# Nanobody variants against an Actinomycetes DUF2218 domain-containing protein

Target sequence: MTTAEGLVTTGRADRYLDQFAKHLAHQPGGIQARSDPDGSLLVDFGGATCRLRATADSLILYAEAAAPEELGGLQRRLTERLEQLGRRDGLAVRWSPDFIAAAPSEAGDHRGHGHHR

Starting nanobody (VHH): EVQLVESGGGLVQPGGSLTLSCAASGSTPSIFQMAWYRQAPGKKRELVAGILRLGLTLYMDSVKGRFTISRDNAKNSVYLQMNSLRAEDTAVYYCTAVLFFGSSSEDDEYWGQGTLVTVSS

Structure prediction before any mutation:
Amino acid sequence: MTTAEGLVTTGRADRYLDQFAKHLAHQPGGIQARSDPDGSLLVDFGGATCRLRATADSLILYAEAAAPEELGGLQRRLTERLEQLGRRDGLAVRWSPDFIAAAPSEAGDHRGHGHHR
Amino acid sequence: EVQLVESGGGLVQPGGSLTLSCAASGSTPSIFQMAWYRQAPGKKRELVAGILRLGLTLYMDSVKGRFTISRDNAKNSVYLQMNSLRAEDTAVYYCTAVLFFGSSSEDDEYWGQGTLVTVSS
Repeated sequence: MTTAEGLVTTGRADRYLDQFAKHLAHQPGGIQARSDPDGSLLVDFGGATCRLRATADSLILYAEAAAPEELGGLQRRLTERLEQLGRRDGLAVRWSPDFIAAAPSEAGDHRGHGHHR
Repeated sequence: EVQLVESGGGLVQPGGSLTLSCAASGSTPSIFQMAWYRQAPGKKRELVAGILRLGLTLYMDSVKGRFTISRDNAKNSVYLQMNSLRAEDTAVYYCTAVLFFGSSSEDDEYWGQGTLVTVSS
């Protein structure tokens, strides 16, 4: 089991969490989401999960997967969706750890985490 | 239940430094985020800095470069090094802790009682 923690700085955390939950309920795209009584959102990407919780000034994320490749895939997809949802506010998701490269790439920067922009 | 105890507040001149400390005790197996908030008289409480278990940090803009948050997971403690203090940093500083998500349907956010920082010439 491999894990990552994510952080989004925003004063609108609970609004974004609600919007993200509604987005996934209407356009799941093979992603399952469940709102829990504590106000958190559990997102299931098949081979990986992430729980999101709003604080007053941030979204905090806890992701886990059986394998590093599945974790990296979740981190990338979740980051893309959240940053697109919050594009007007400049939302940015930061992770610890970052994606881990699985193998050396050929010429160019083809590492396994955060390497293309 | 988690109990948070802050220390290190006091009176300091502008440009001075202080280190705040906060220790968590009680049932603390899954503290996910620790943070410092502050509240000046007549103002809303605001996040100063936060840190996650694996070391991700956030800072409000006005303290970036002057304040450093750090964490000792073995001691369940969080620290705020405050340098280049200004009169505007005068406030009661509160330590907070957010517990691990996965098994709780109860309130999982805890607050200390606060420590006063006064920056005055």

The site lay mostly on target strands, including E5 to T9, R51, R53, S58 to Y62 and R94 to S96, with loop residues such as D38 and D57 alongside. The binder's CDR2 covered the area around target E5, L7 and W95, while CDR1 and CDR3 met target I60 and Y62.

All structures and binding effects here are computational predictions that experiments would have to confirm. Numbering is sequential along each chain rather than by an antibody scheme, and residues are the binder's unless marked as the target's.

## CDR2 and the neighbouring CDR1 contact

The first mutant, L56F+L58N, ranked worse than the start. In CDR2, L56 had nestled among target G6, L7, R94, W95 and S96, while L58 rested on target L7. The mutant could not be placed reliably on the target. A rigid ring may have fitted poorly at 56, or the short asparagine may have left target L7 uncovered.

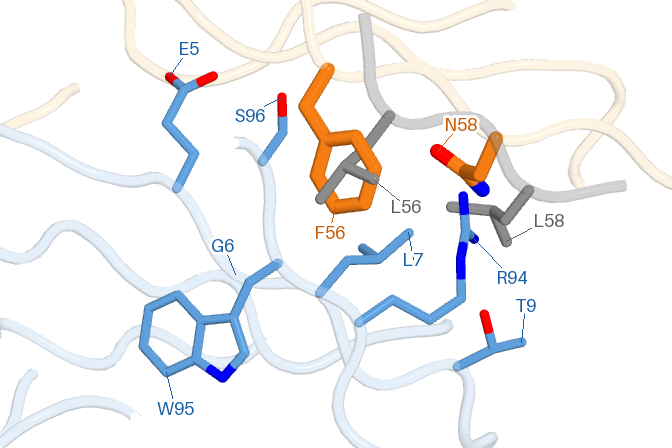
L56F+L58N near target L7, R94 and W95, with old side chains in gray, new ones in orange and target residues in blue. Throughout, dashed lines are the polar contacts of just the one model drawn; the text goes by what most predictions agree on, which may be fewer bonds.

F32Y+R53T was also inferior to the start by the score. F32 in CDR1 had lain against target E5, I60 and Y62, and R53 in CDR2 had held target E5 through a salt bridge and a backbone hydrogen bond. The new contacts were uncertain, but threonine cannot supply that salt bridge, and tyrosine brought a hydroxyl to a partly hydrophobic patch.

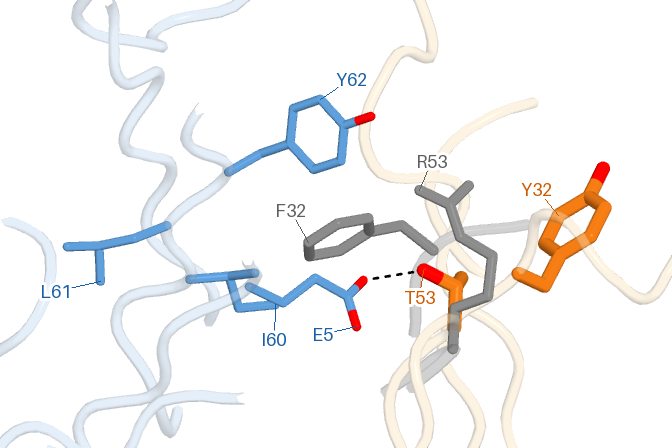
F32Y+R53T beside target E5, I60, L61 and Y62.

L54F+L56D ranked far worse than the start. L54 in CDR2 had touched target E5 and S96 and made backbone hydrogen bonds to both. No dependable arrangement emerged for the mutant. Aspartate probably suited the hydrophobic spot by target L7 and W95 poorly, since burying a charge is costly, though the phenylalanine may have contributed.

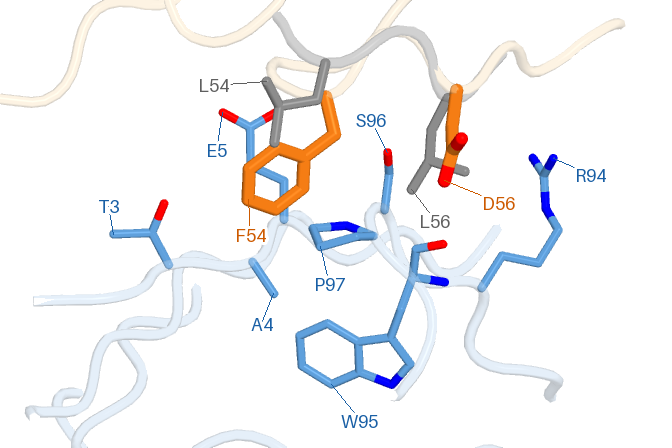
L54F+L56D laid onto the earlier design's pose, near target E5, W95 and S96.

With L54F+L58H, the design ranked worse than the start. The leucines had covered target E5, S96 and L7, and where the two rings settled was unclear. This mutant shared L54F with the previous one but fell less, suggesting that aspartate at 56 was harder to accommodate than histidine at 58.

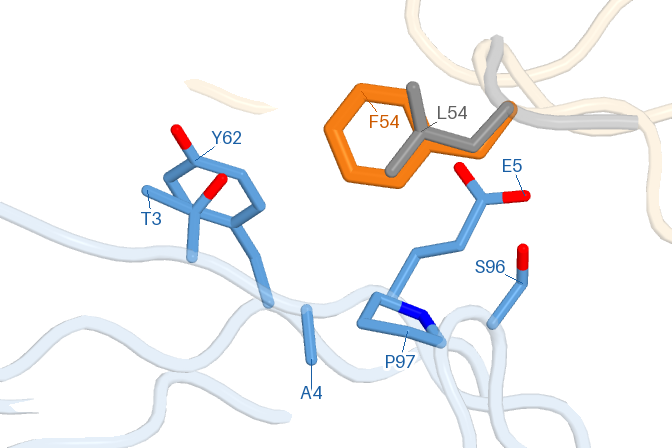
L54F with target A4, E5, S96 and P97.

Next came L54H+L58W, which was inferior to the start by the score. The same leucine contacts were at stake, and again the complex was poorly defined. Flat, rigid rings may have been unable to follow the surface as leucine did, but neither edit was tested alone.

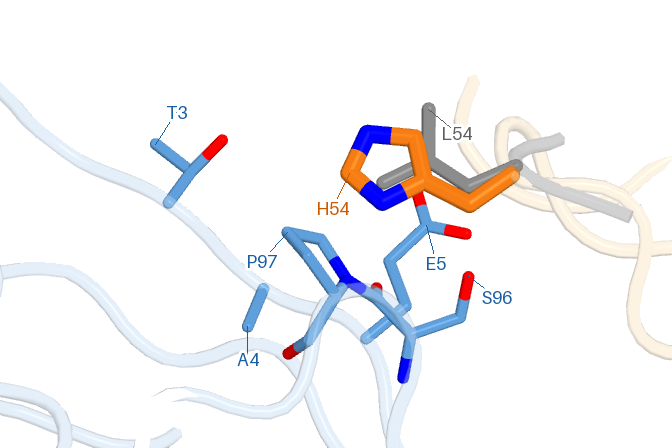
L54H near target T3, E5 and S96.

F32I+L54P ranked far worse, leaving the start as the running best. No trustworthy model showed what became of the F32 contacts with target E5, I60 and Y62. Proline lacks an amide hydrogen and restricts the backbone, so it plausibly disrupted the hydrogen bonds from position 54 to target E5 and S96.

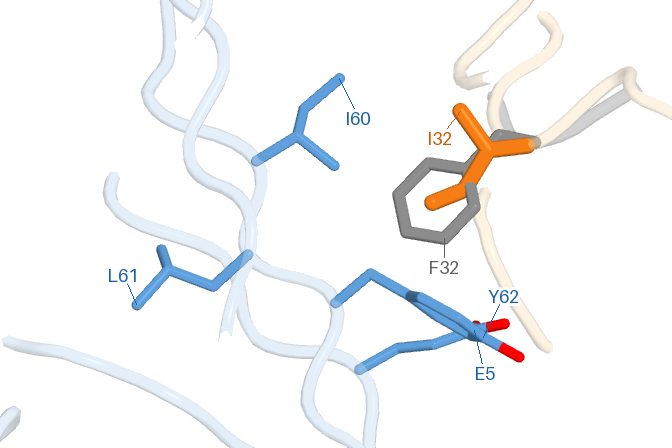
F32I facing target E5, I60 and Y62.

## Polar positions in CDR2 and CDR3 and their neighbours

L58E+D108A ranked far better than the start and became the running best. E58 kept leucine's contact with target L7 and added hydrogen bonds to target T9 and S58. Glutamate appeared to suit this boundary, offering methylenes to the leucine and a carboxylate to the polar residues.

In CDR3, D108 had formed a salt bridge with target R53 but sat near the like-charged target D38. A108 only grazed target R53, giving up both the attraction and the likely repulsion. Elsewhere, Q33 gained a hydrogen bond to target S58, and L54 lost its backbone bond to target S96. Either edit, or both, could have driven the gain.

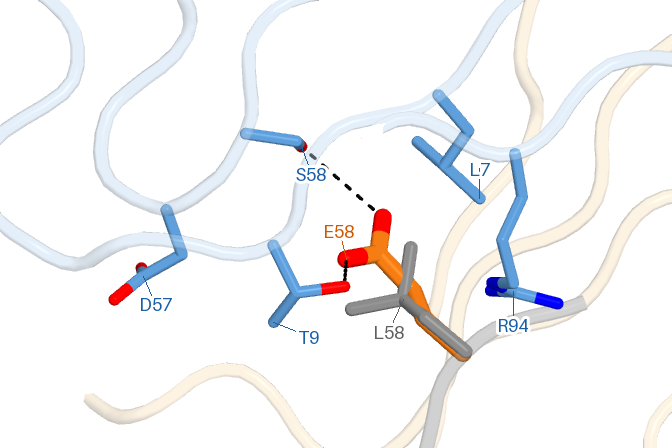
L58E among target L7, T9, S58 and R94.

Against the new running best, L54I+E109R was far inferior by the score. L54 had rested on target E5 and S96, whereas E109 in CDR3 had no lasting target contact. The mutant's position was unresolved. Isoleucine branches next to the backbone and may have disturbed the hydrogen bond to target E5, although the charge reversal could also have mattered.

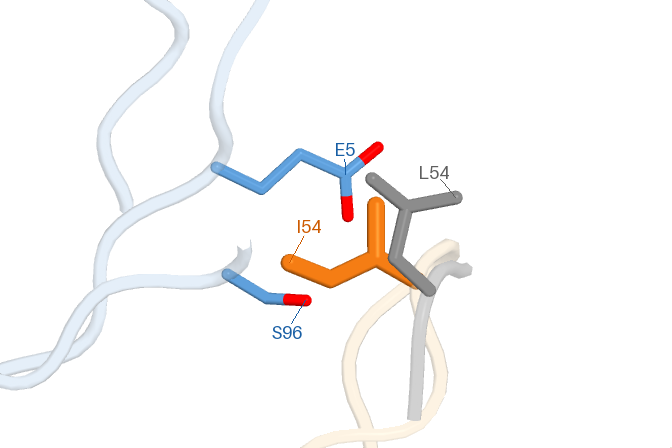
L54I laid onto the earlier design's pose, beside target E5 and S96.

F32Y+E58D ranked far worse than the running best. Y32 kept target I60 and Y62 and hydrogen-bonded to the backbone of target L61, but left target E5. The shorter D58 retained target L7 and T9, lost target S58 and formed a salt bridge with target R94.

L52 and G55 picked up contacts, but binder R53 lost its salt bridge to target E5, L54 came off target S96, and F101 came off target Y62. The new polar bonds apparently did not repay this wider rearrangement.

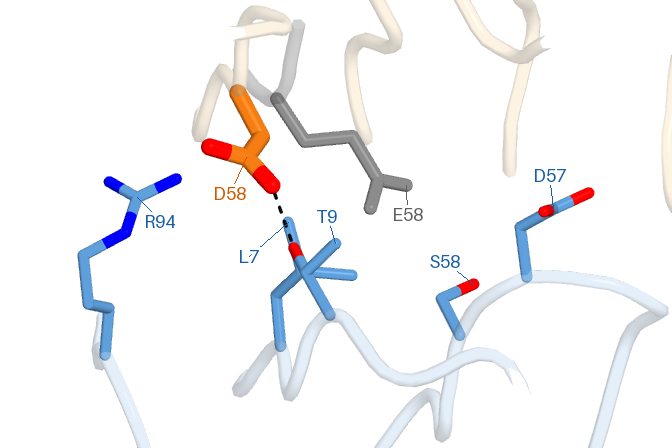
E58D with target L7, T9, S58 and R94.

## The CDR3 tip and the CDR2 face

The mutant F100R+E109D ranked worse than the running best. Like the phenylalanine, R100 in CDR3 leaned on target Y62, and it added a hydrogen bond there. D109 gained a salt bridge with target R53, and L52 reached target E5 and I60. However, Q33 lost its bond to target S58 and F101 left target Y62. Those losses, or the cost of stripping water from charged groups, may have outweighed the additions.

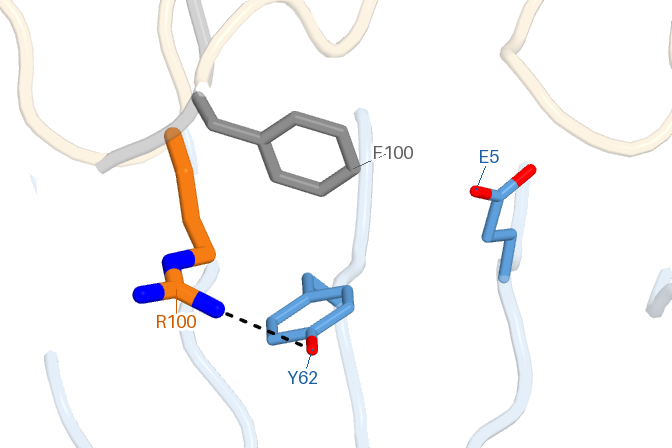
F100R beside target E5 and Y62.

L56I+F100M proved far inferior to the running best by the score. L56 had filled the space by target G6, L7 and R94 to S96, and F100 had covered target Y62. Both replacements were hydrophobic, yet no convincing complex resulted. Shape therefore seemed to matter at one or both positions.

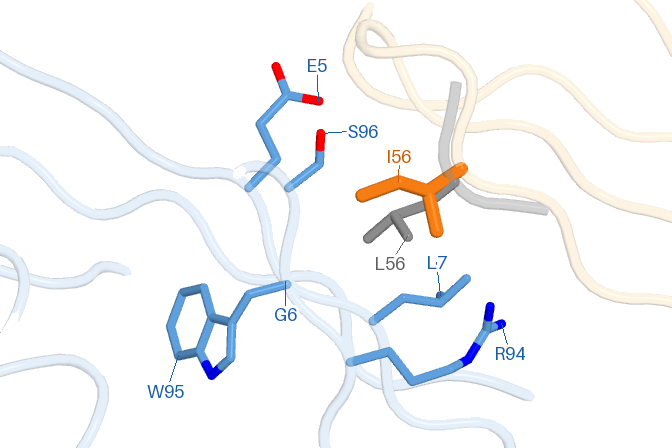
L56I laid onto the earlier design's pose, among target G6, L7, R94 and W95.

T57A+F101Y ranked worse than the running best. A57 in CDR2 preserved the backbone hydrogen bond to target R94. F101 had spread across target S40, R51, L52, R53 and Y62, whereas Y101 merely brushed target D38 and R53. Binder L52 and G55 gained contacts, but the binder R53 salt bridge to target E5 and the L54 contact with target S96 disappeared. The added hydroxyl or the smaller side chain at 57 may have shifted the fit.

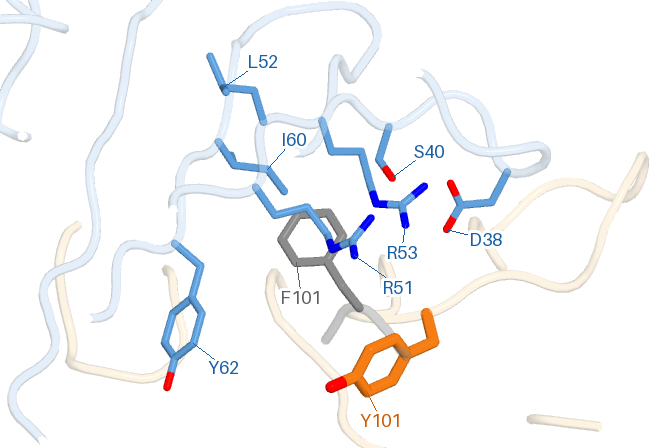
F101Y near target D38, R51, R53 and Y62.

For L52R+A108W, the ranking was far worse than for the running best. L52 in CDR2 had sat against target L7, and A108 had hardly reached target R53. The new contacts could not be established. A long, charged side chain beside target L7 and a bulky ring at 108 were both plausible sources of crowding.

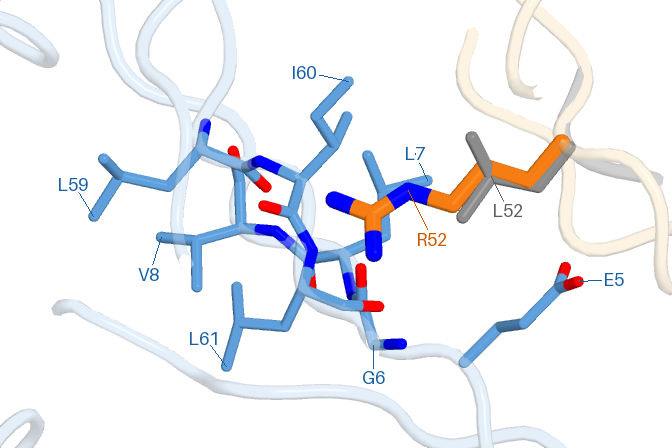
L52R laid onto the earlier design's pose, near target E5, L7 and I60.

L52I+F101P ranked about level with the running best and was not carried forward. I52 kept target L7 and added target E5, while P101 retained only target R51 and R53 from phenylalanine's broad footprint. G102 gained a backbone hydrogen bond to target D38, and L56 lost touch with target G6. The changes may have cancelled out, and an aromatic ring at 101 was dispensable in this pairing.

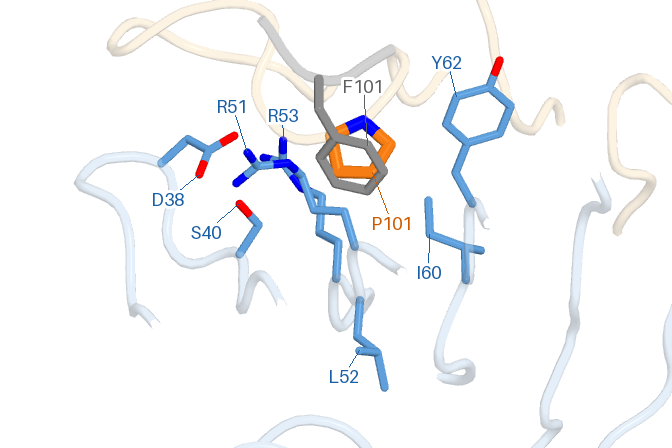
F101P with target D38, R51, R53 and Y62.

On its own, F100I was superior by the score and became the running best. Isoleucine maintained the contact with target Y62, while L52 gained a contact with target I60 and G102 a backbone hydrogen bond to target D38. A compact, branched side chain may have let the neighbouring loops settle more closely, and aromatic stacking was apparently unnecessary.

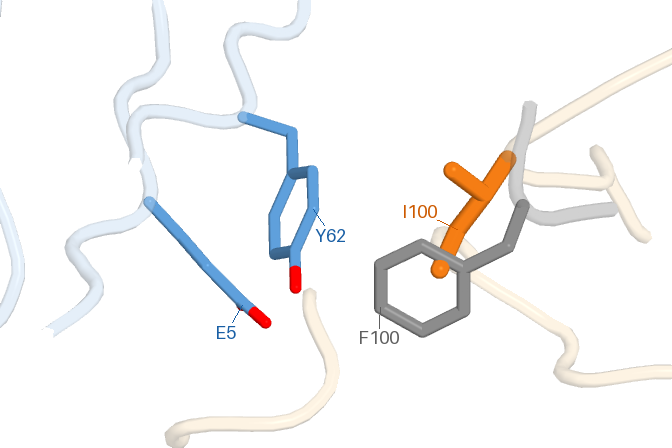
F100I next to target E5 and Y62.

## Around target E5 and the R94 to S96 strand

L54I alone ranked far worse than the updated running best. Leucine had contacted target E5 and S96, with a backbone hydrogen bond to the former, and its isomer gave no reliable placement. Moving the branch closer to the backbone probably strained this part of CDR2. The result also suggested that L54I could have accounted for the earlier drop with E109R.

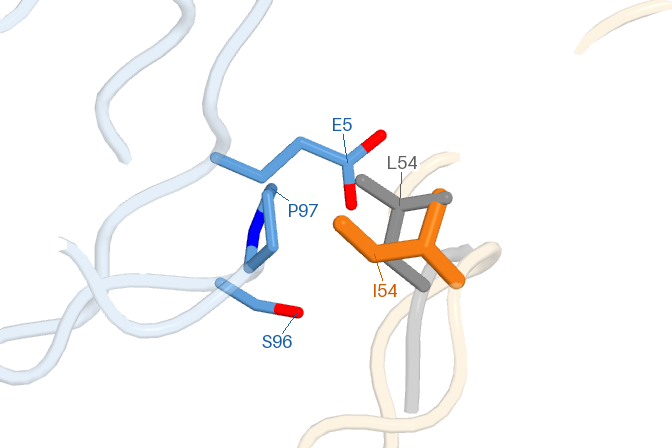
L54I beside target E5, S96 and P97.

F32I+T57V ranked better than the running best, and both edits were kept. I32 held on to target E5, I60 and Y62 but no longer reached target L61. V57 preserved the backbone hydrogen bond to target R94, and L54 regained its backbone bond to target S96. Better seating of CDR2 along that strand may explain the gain, which cannot be assigned to either edit. With I32 tolerated here, proline became the likelier culprit in F32I+L54P.

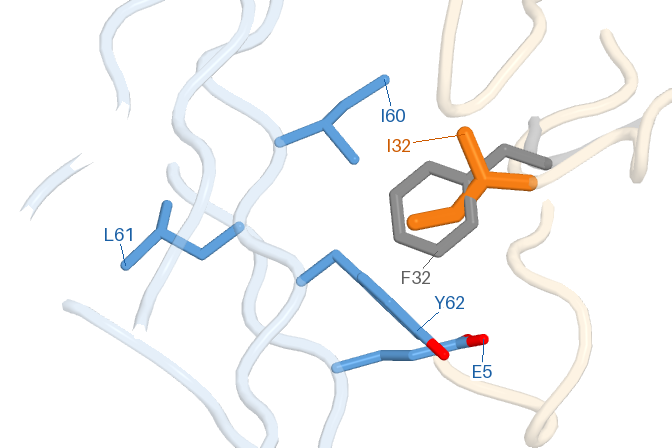
F32I among target E5, I60, L61 and Y62.

## The whole interface

The best design overall carried F32I+T57V+L58E+F100I+D108A. It ranked far better than the start, and its interface was predicted with confidence.

Final sequence: EVQLVESGGGLVQPGGSLTLSCAASGSTPSIIQMAWYRQAPGKKRELVAGILRLGLVEYMDSVKGRFTISRDNAKNSVYLQMNSLRAEDTAVYYCTAVLIFGSSSEDAEYWGQGTLVTVSS

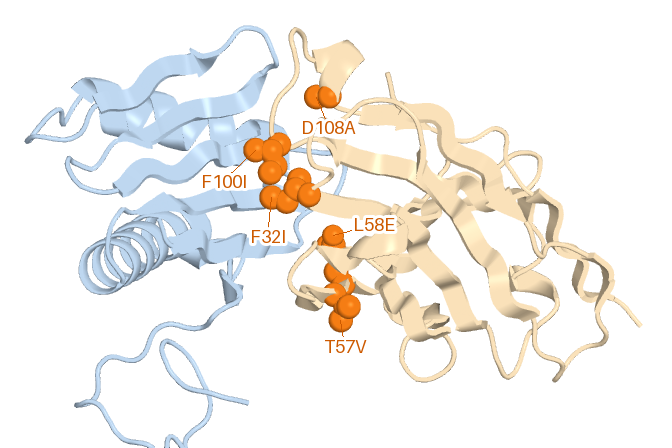
The final complex, with the target in pale blue, the binder in pale orange and side chains that differ from the start as orange spheres.

The predictions favored a CDR2 anchored by backbone hydrogen bonds to target E5, R94 and S96, with leucines at 54 and 56 and binder R53 paired with target E5. The evidence for leucine was clearest at 54, since 56 was only changed alongside other positions. At 58 they favored glutamate, introduced together with alanine at 108, which covered target L7 while reaching target T9 and S58.

Around target I60 and Y62, the favored side chains were compact and hydrophobic, with isoleucine at 100 and, alongside V57, at 32. The modelled results argued against replacing either L54 or L56, even with an isomer, and against combinations that put tyrosine at 32 or 101 or a charge at 52, 56 or 100. New salt bridges did not improve the ranking when established packing and hydrogen bonds were lost with them.